A binder for this site on a flavodoxin-like domain-containing protein from Bacillota faces a mixed chemical surface. Across a helix and a neighbouring strand, leucine, methionine and phenylalanine lie among charges of both signs, so covering the nonpolar groups risks stripping water from the charged ones. All structures and effects described here come from a prediction model, not from measurement, and real binding may differ.

The target sequence is: MRVLIMHSGEGKIADLAQSLQRSFEKEGSRADLVSAAEGSTPISSAPYDLVCLLSSFSGLFKPKVPVEIDNILKRCTRLEGKKGAAFVPAKLGSTKALRLLMSLMERQGMIVDYFSTLSSPADAQSAAQRLASTAR

The starting nanobody is: QVQLQESGGGLVQAGGSLRLSCAASGSLFGGFLMGWYRQAPGKQREFVAISYRRSSMEAGSVKGRFTISRDNAKNTVYLQMNSLEPEDTAVYYCNVLTEDAEYWGQGTQVTVSA

Backbone model:
Amino acid sequence: MRVLIMHSGEGKIADLAQSLQRSFEKEGSRADLVSAAEGSTPISSAPYDLVCLLSSFSGLFKPKVPVEIDNILKRCTRLEGKKGAAFVPAKLGSTKALRLLMSLMERQGMIVDYFSTLSSPADAQSAAQRLASTAR
Amino acid sequence: QVQLQESGGGLVQAGGSLRLSCAASGSLFGGFLMGWYRQAPGKQREFVAISYRRSSMEAGSVKGRFTISRDNAKNTVYLQMNSLEPEDTAVYYCNVLTEDAEYWGQGTQVTVSA
């Protein structure tokens, strides 16, 4: 399976995105990383079977994601009908942040059938295993 | 406008099982999360499990023992709790989170005796 991993670009988030990439590769998939903090070039999702979005968030009761997340979703083409997976760090407010992130992806027409929190490389491996087994 | 009714709590021995149900009534539109939180005496309310459309996530502390499932036609969420331990003793709250609002049930007591 070919996976696109887009992330908000902060240090911990970038590290978790790299762990997720390595985990997909261990499962026999190809995974590309794109930082939302870098570049402005349009991205085509057409070559990918799955688009993962990893984001930090701030706030507890009305969480917000970085503006770069909105921007990278608008730069990405052919998202209508594309399978998506949403991830945020495990901390207070994560459930509301996941709801927000999934809404942003669904407004692009994506089908978001997987979501989780990530706090460690072990969490990333577990997510990749589940997503790879569903694709098989 | 949305009301949540939990059921299925009670007293059970360690190692036993319970199944909680939560039925949502009222006007619910669009995508919304349904799930379970719990609060033990003297502790903060903590996440247990959520379901969104056809996907779900359980807290690490209950993964493998608890399973959330959802009947979208009935707007009902279930929590199957297996291999119960005394540490699972708590009031279990149903939760619905829409884009605009959050709703809570009144809670159902689960007590696990040694």

Numbering is sequential along each chain and follows no antibody scheme. Initially, the binder's CDR2 lies over the target strand around Phe115, while CDR1 and CDR3 meet the target helix around Arg99. Each mutant is made from the running best and compared with it, and its mutations carry forward only if it comes out ahead.

The combination G31S, L33G and Y52F is predicted to weaken binding greatly. In the starting binder, Gly31 and Leu33 of CDR1 contact target Arg99, and Tyr52 of CDR2 hydrogen-bonds to target Glu106. The mutant cannot be placed reliably, perhaps because it lacks both the leucine side chain and the tyrosine hydroxyl.

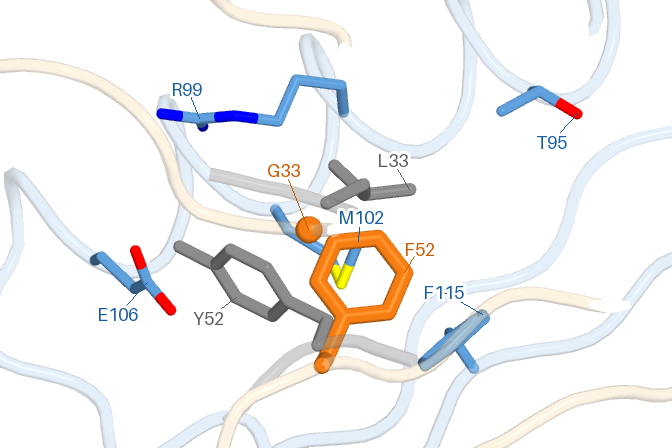
Y52F and L33G are overlaid on the earlier pose near target Arg99 and Glu106, with old side chains gray, new ones orange and target residues blue. Only one of the repeated predictions is pictured each time, with dashes for its possible hydrogen bonds; the text counts only contacts that most of the models share.

Pairing L33V with Y52F comes out far behind in the prediction, with no dependable binding geometry. Valine has less reach toward target Arg99, and phenylalanine cannot hydrogen-bond to target Glu106; either loss could be responsible.

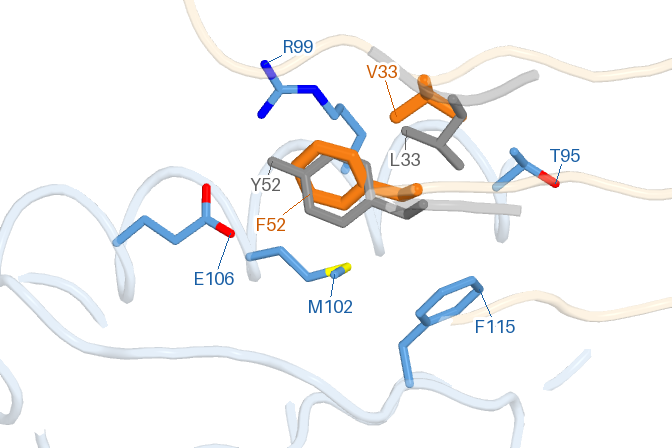
Y52F and L33V are shown with target Arg99, Met102 and Glu106.

In CDR3, T98Y with E102W is predicted to be severely damaging. Binder Thr98 only grazes the target, but binder Glu102 forms a salt bridge with target Lys96. Losing that charge while adding bulky rings may explain why no convincing complex emerges.

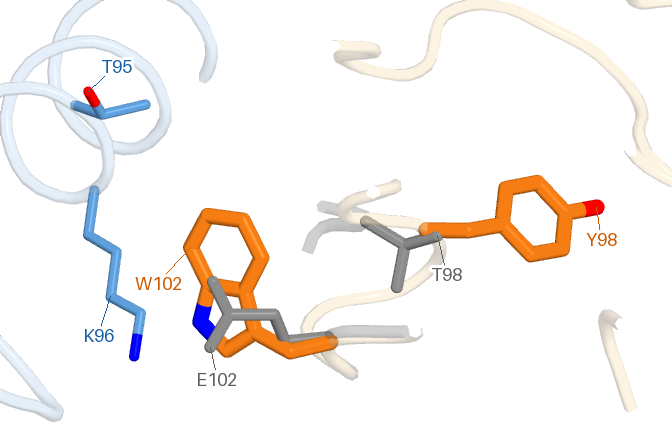
E102W and T98Y are overlaid on the earlier pose beside target Thr95 and Lys96.

The mutant carrying F32Y, Y52R and A101S is expected to be a weaker binder, and its placement is uncertain. Binder Phe32 and Ala101 have little or no target contact, so suspicion falls on position 52. Arginine there gives up the ring that rests against target Met102 and Phe115.

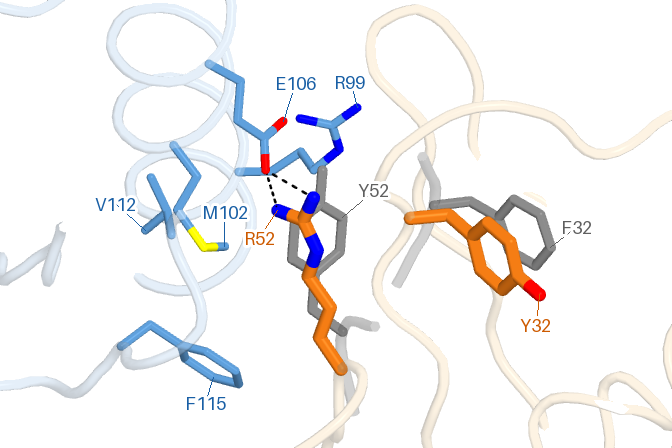
Y52R and F32Y are shown with target Arg99, Glu106 and Phe115.

Together, S55F and E102K are predicted to weaken binding sharply, leaving no trustworthy pose. Phenylalanine cannot reproduce the hydrogen bond from CDR2 Ser55 to the backbone of target Asp113, and the new lysine would probably repel target Lys96.

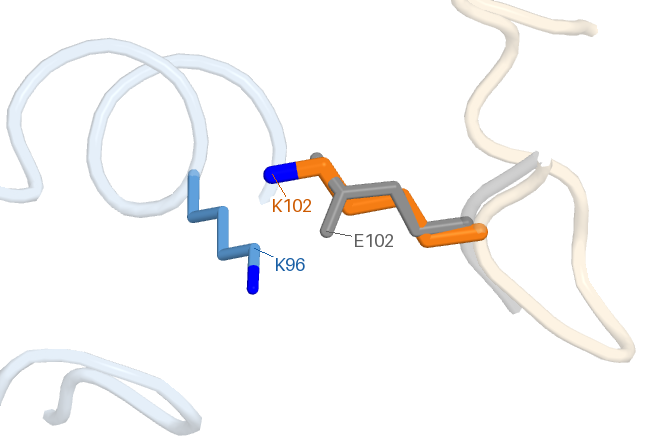
E102K is overlaid on the earlier pose next to target Lys96.

On its own, L33F is predicted to strengthen binding greatly, and it becomes the running best. Where leucine meets only target Arg99, phenylalanine also reaches Thr95, Leu98 and Met102, suggesting that the ring fills a largely nonpolar patch on the helix. Elsewhere, binder Met57 gains contact with target Leu98 and binder Glu99 with target Ser103, while binder Tyr52 loses its packing against target Glu106 but keeps the hydrogen bond.

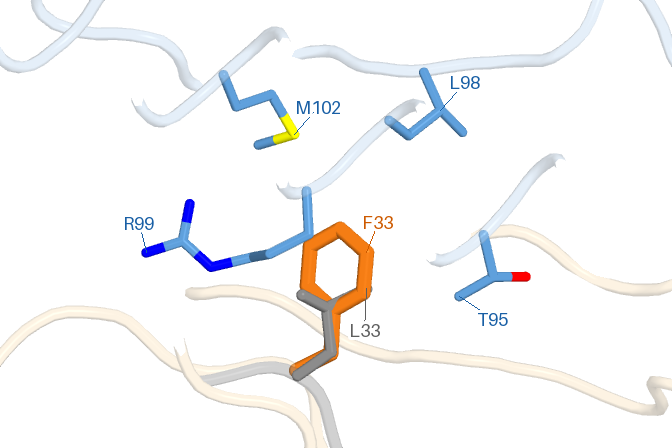
L33F is shown with target Thr95, Leu98, Arg99 and Met102.

The CDR2 pair Y52Q and S55A comes out ahead in the prediction and is carried forward. Glutamine hydrogen-bonds to target Arg99 as well as Glu106, plausibly because an amide can both accept and donate. Alanine stays against target Phe115 but forfeits serine's bond to the target backbone. Binder Arg53 gains a salt bridge with target Asp113, while binder Gly31 loses its backbone bond to target Arg99. Neither mutation can be credited alone from this comparison.

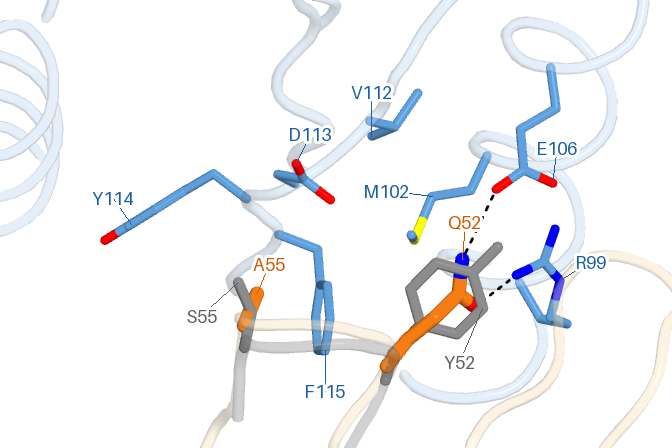
Y52Q and S55A are shown with target Arg99, Glu106, Asp113 and Phe115.

Adding F32Y, E58Y and E99V is predicted to be advantageous, and all three join the running best. In CDR3, Val99 trades a salt bridge with target Arg107 for nonpolar contact with target Leu100, still touching Ser103. Binder Tyr32 only brushes the target and Tyr58 has no persistent contact, while a like-charge approach between framework Lys63 and target Arg130 disappears. The valine packing and the eased repulsion may both contribute.

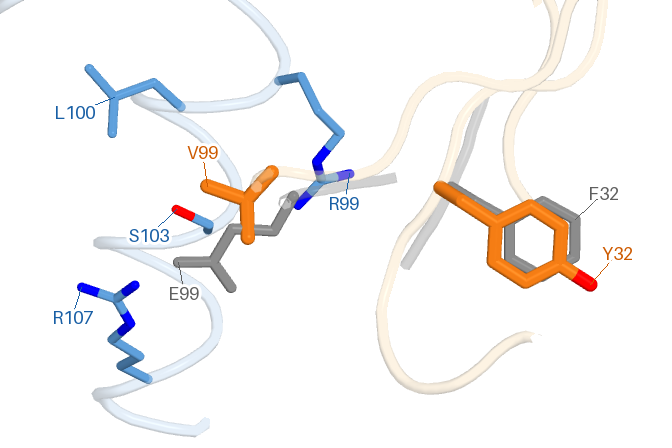
E99V and F32Y are shown with target Leu100, Ser103 and Arg107.

With G31S, Y32H and F33I in CDR1, the nanobody is expected to be a much weaker binder and finds no settled position. Binder residues 31 and 32 are peripheral, so a likely cause is that isoleucine cannot cover the surface spanned by the phenylalanine ring.

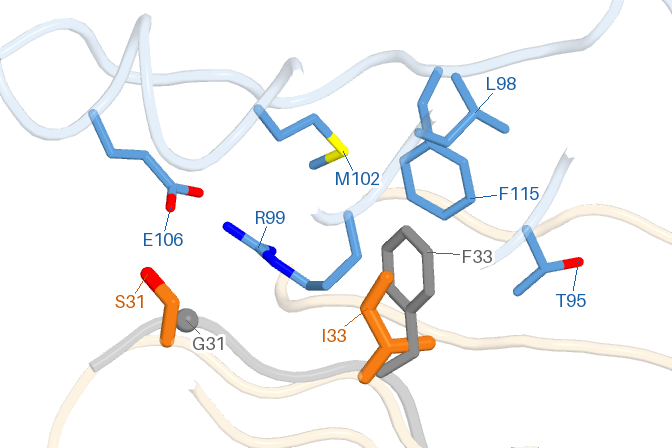
F33I and G31S are overlaid on the earlier pose near target Leu98, Arg99 and Met102.

The set R53N, R54K and E102S is predicted to weaken binding. Binder Asn53 keeps a hydrogen bond to target Asp113 in place of the salt bridge, Lys54 loses a marginal contact with that aspartate, and binder Ser102 no longer engages target Lys96. The loss of charge pairing in both CDR2 and CDR3 is a reasonable explanation.

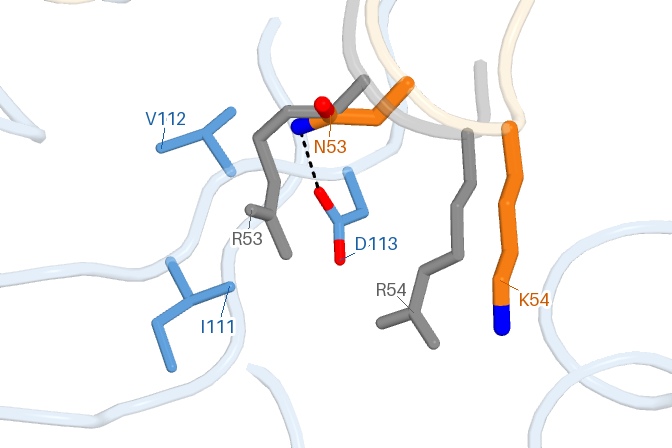
R53N and R54K are shown with target Ile111, Val112 and Asp113.

Introducing I50L, A55S and L97M puts the mutant far behind in the prediction, without a reliable pose. In the running best, Ile50 of CDR2 lies against target Thr95 and Phe115, and Leu97 of CDR3 against target Thr95, Lys96 and Arg99. Because earlier designs accommodate Ser55, altered shape at these hydrophobic positions seems the likelier cause.

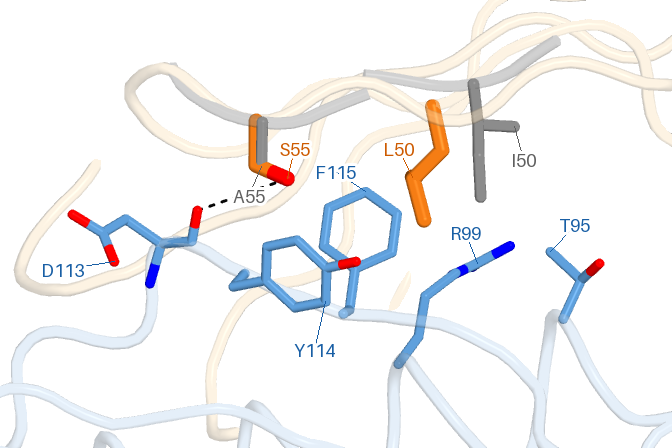
A55S and I50L are shown with target Thr95, Asp113 and Phe115.

Combined, G31R, F33Y and S51T are predicted to be highly damaging, and the complex is poorly defined. Tyrosine may force a hydroxyl into the nonpolar patch, and binder Arg31 would bring positive charge near target Arg99. Neither effect is separable from the change at Ser51, a marginal CDR2 contact.

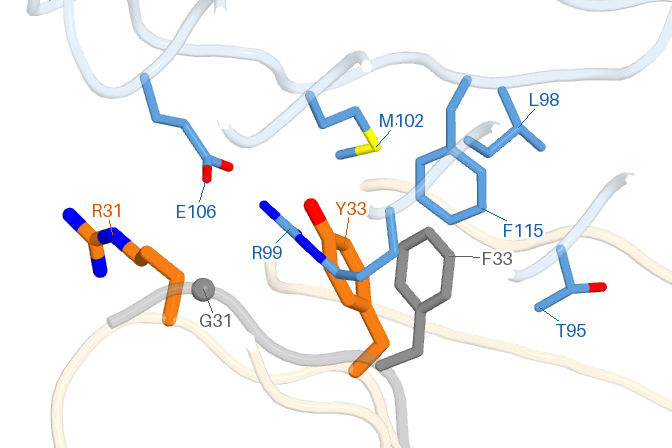
F33Y and G31R are overlaid on the earlier pose near target Leu98, Arg99 and Met102.

The double mutant Y32F and L97V is expected to be a weaker binder. Either ring at binder position 32 only skims target Arg99, whereas the shorter Val97 loses target Thr95. That loss may outweigh a new hydrogen bond from binder Tyr37 to the same threonine and added packing of binder Glu102 against target Lys96.

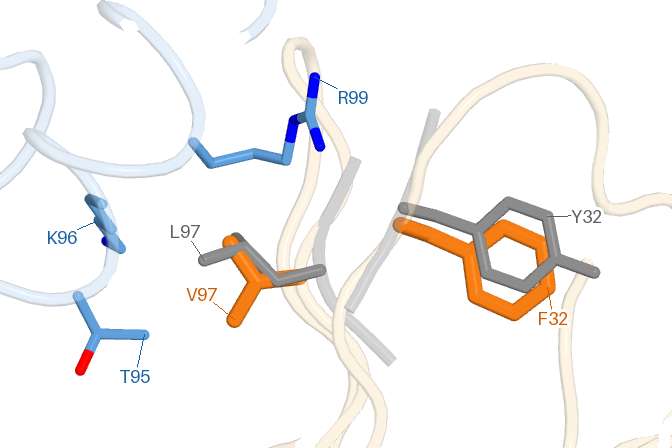
L97V and Y32F are shown with target Thr95, Lys96 and Arg99.

F29S with Q52Y comes out behind in the prediction. Binder position 29 has no lasting contact in either form. The restored tyrosine lies against target Arg99, Met102 and Phe115 and bonds to Glu106, but lacks glutamine's hydrogen bond to Arg99. That bond may matter, although binder Gly31, Tyr37 and Val99 all gain interactions, so the contacts do not fully explain the result.

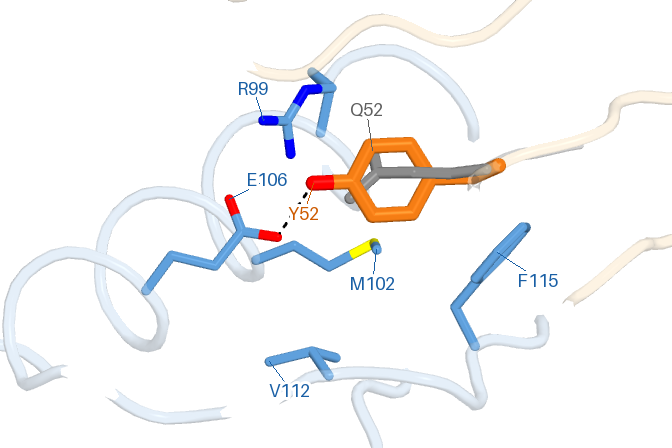
Q52Y is shown with target Arg99, Met102, Glu106 and Phe115.

The single CDR2 mutation R53I is predicted to weaken binding drastically, with no credible docking. Isoleucine can form neither arginine's salt bridge nor asparagine's hydrogen bond to target Asp113, which suggests that this carboxylate needs a polar, preferably positive, partner.

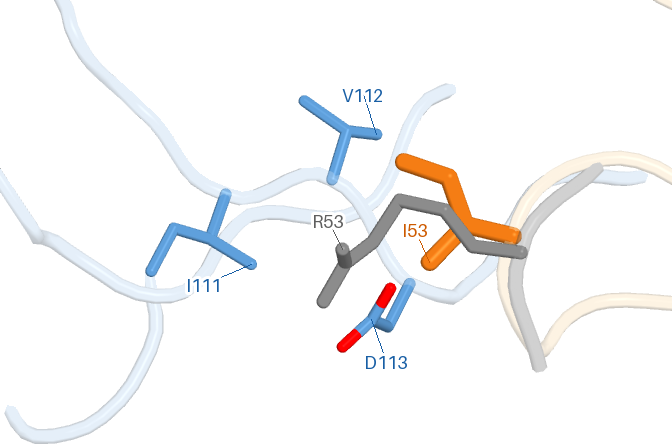
R53I is overlaid on the earlier pose beside target Ile111 and Asp113.

In CDR3, V99F is predicted to be damaging. Valine sits against target Leu100 and Ser103, whereas phenylalanine makes only glancing contact with target Arg99, Ser103 and Arg107. The ring is probably too large to settle in the same place.

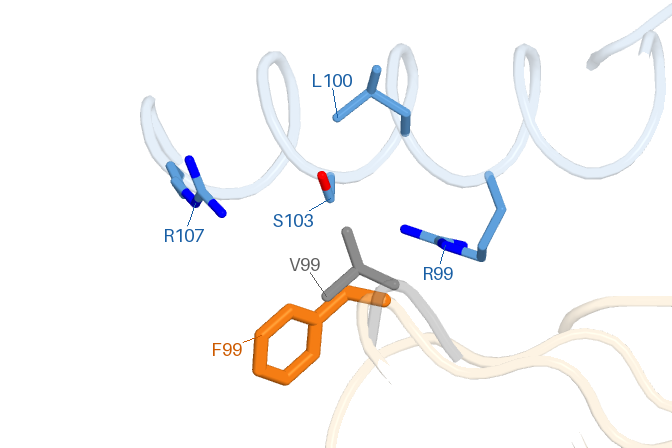
V99F is shown with target Arg99, Leu100, Ser103 and Arg107.

The best design overall carries F32Y, L33F, Y52Q, S55A, E58Y and E99V. Its interface is modelled with confidence, and it is expected to be a much stronger binder than the starting nanobody.

Its sequence is: QVQLQESGGGLVQAGGSLRLSCAASGSLFGGYFMGWYRQAPGKQREFVAISQRRASMYAGSVKGRFTISRDNAKNTVYLQMNSLEPEDTAVYYCNVLTVDAEYWGQGTQVTVSA

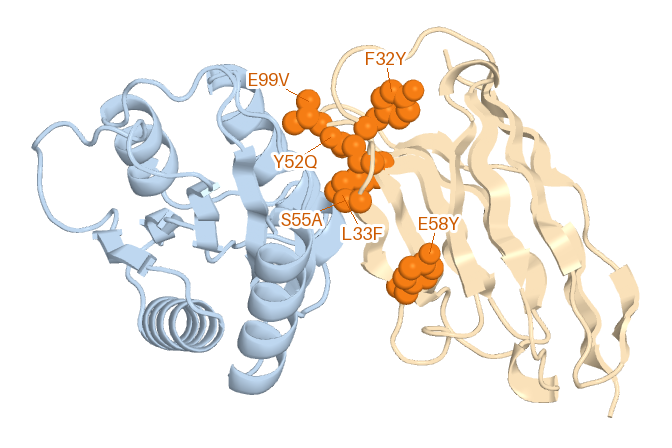
The whole final complex is shown with the target pale blue, the binder pale orange and side chains that differ from the start as orange spheres.

Against this target, the predictions favor a closely fitted nonpolar centre bordered by matched polar groups. The clearest preference is for phenylalanine at binder position 33, spanning target Thr95, Leu98, Arg99, Met102 and Phe115. Binder Ile50, Ala55 and Met57 cover target Phe115, while binder Leu97 and a compact Val99 follow the helix. Around them, the favored arrangement places a neutral amide at binder position 52 between target Arg99 and Glu106, arginine at 53 against target Asp113, and glutamate at 102 against target Lys96.

Single mutations argue against a hydrophobic residue at binder position 53 and a bulky ring at 99. Less directly, the combined mutants argue against smaller or hydroxyl-bearing side chains at 33, loss of hydrogen bonding at 52, reshaping 50 or 97, and removing or reversing the negative charge at 102.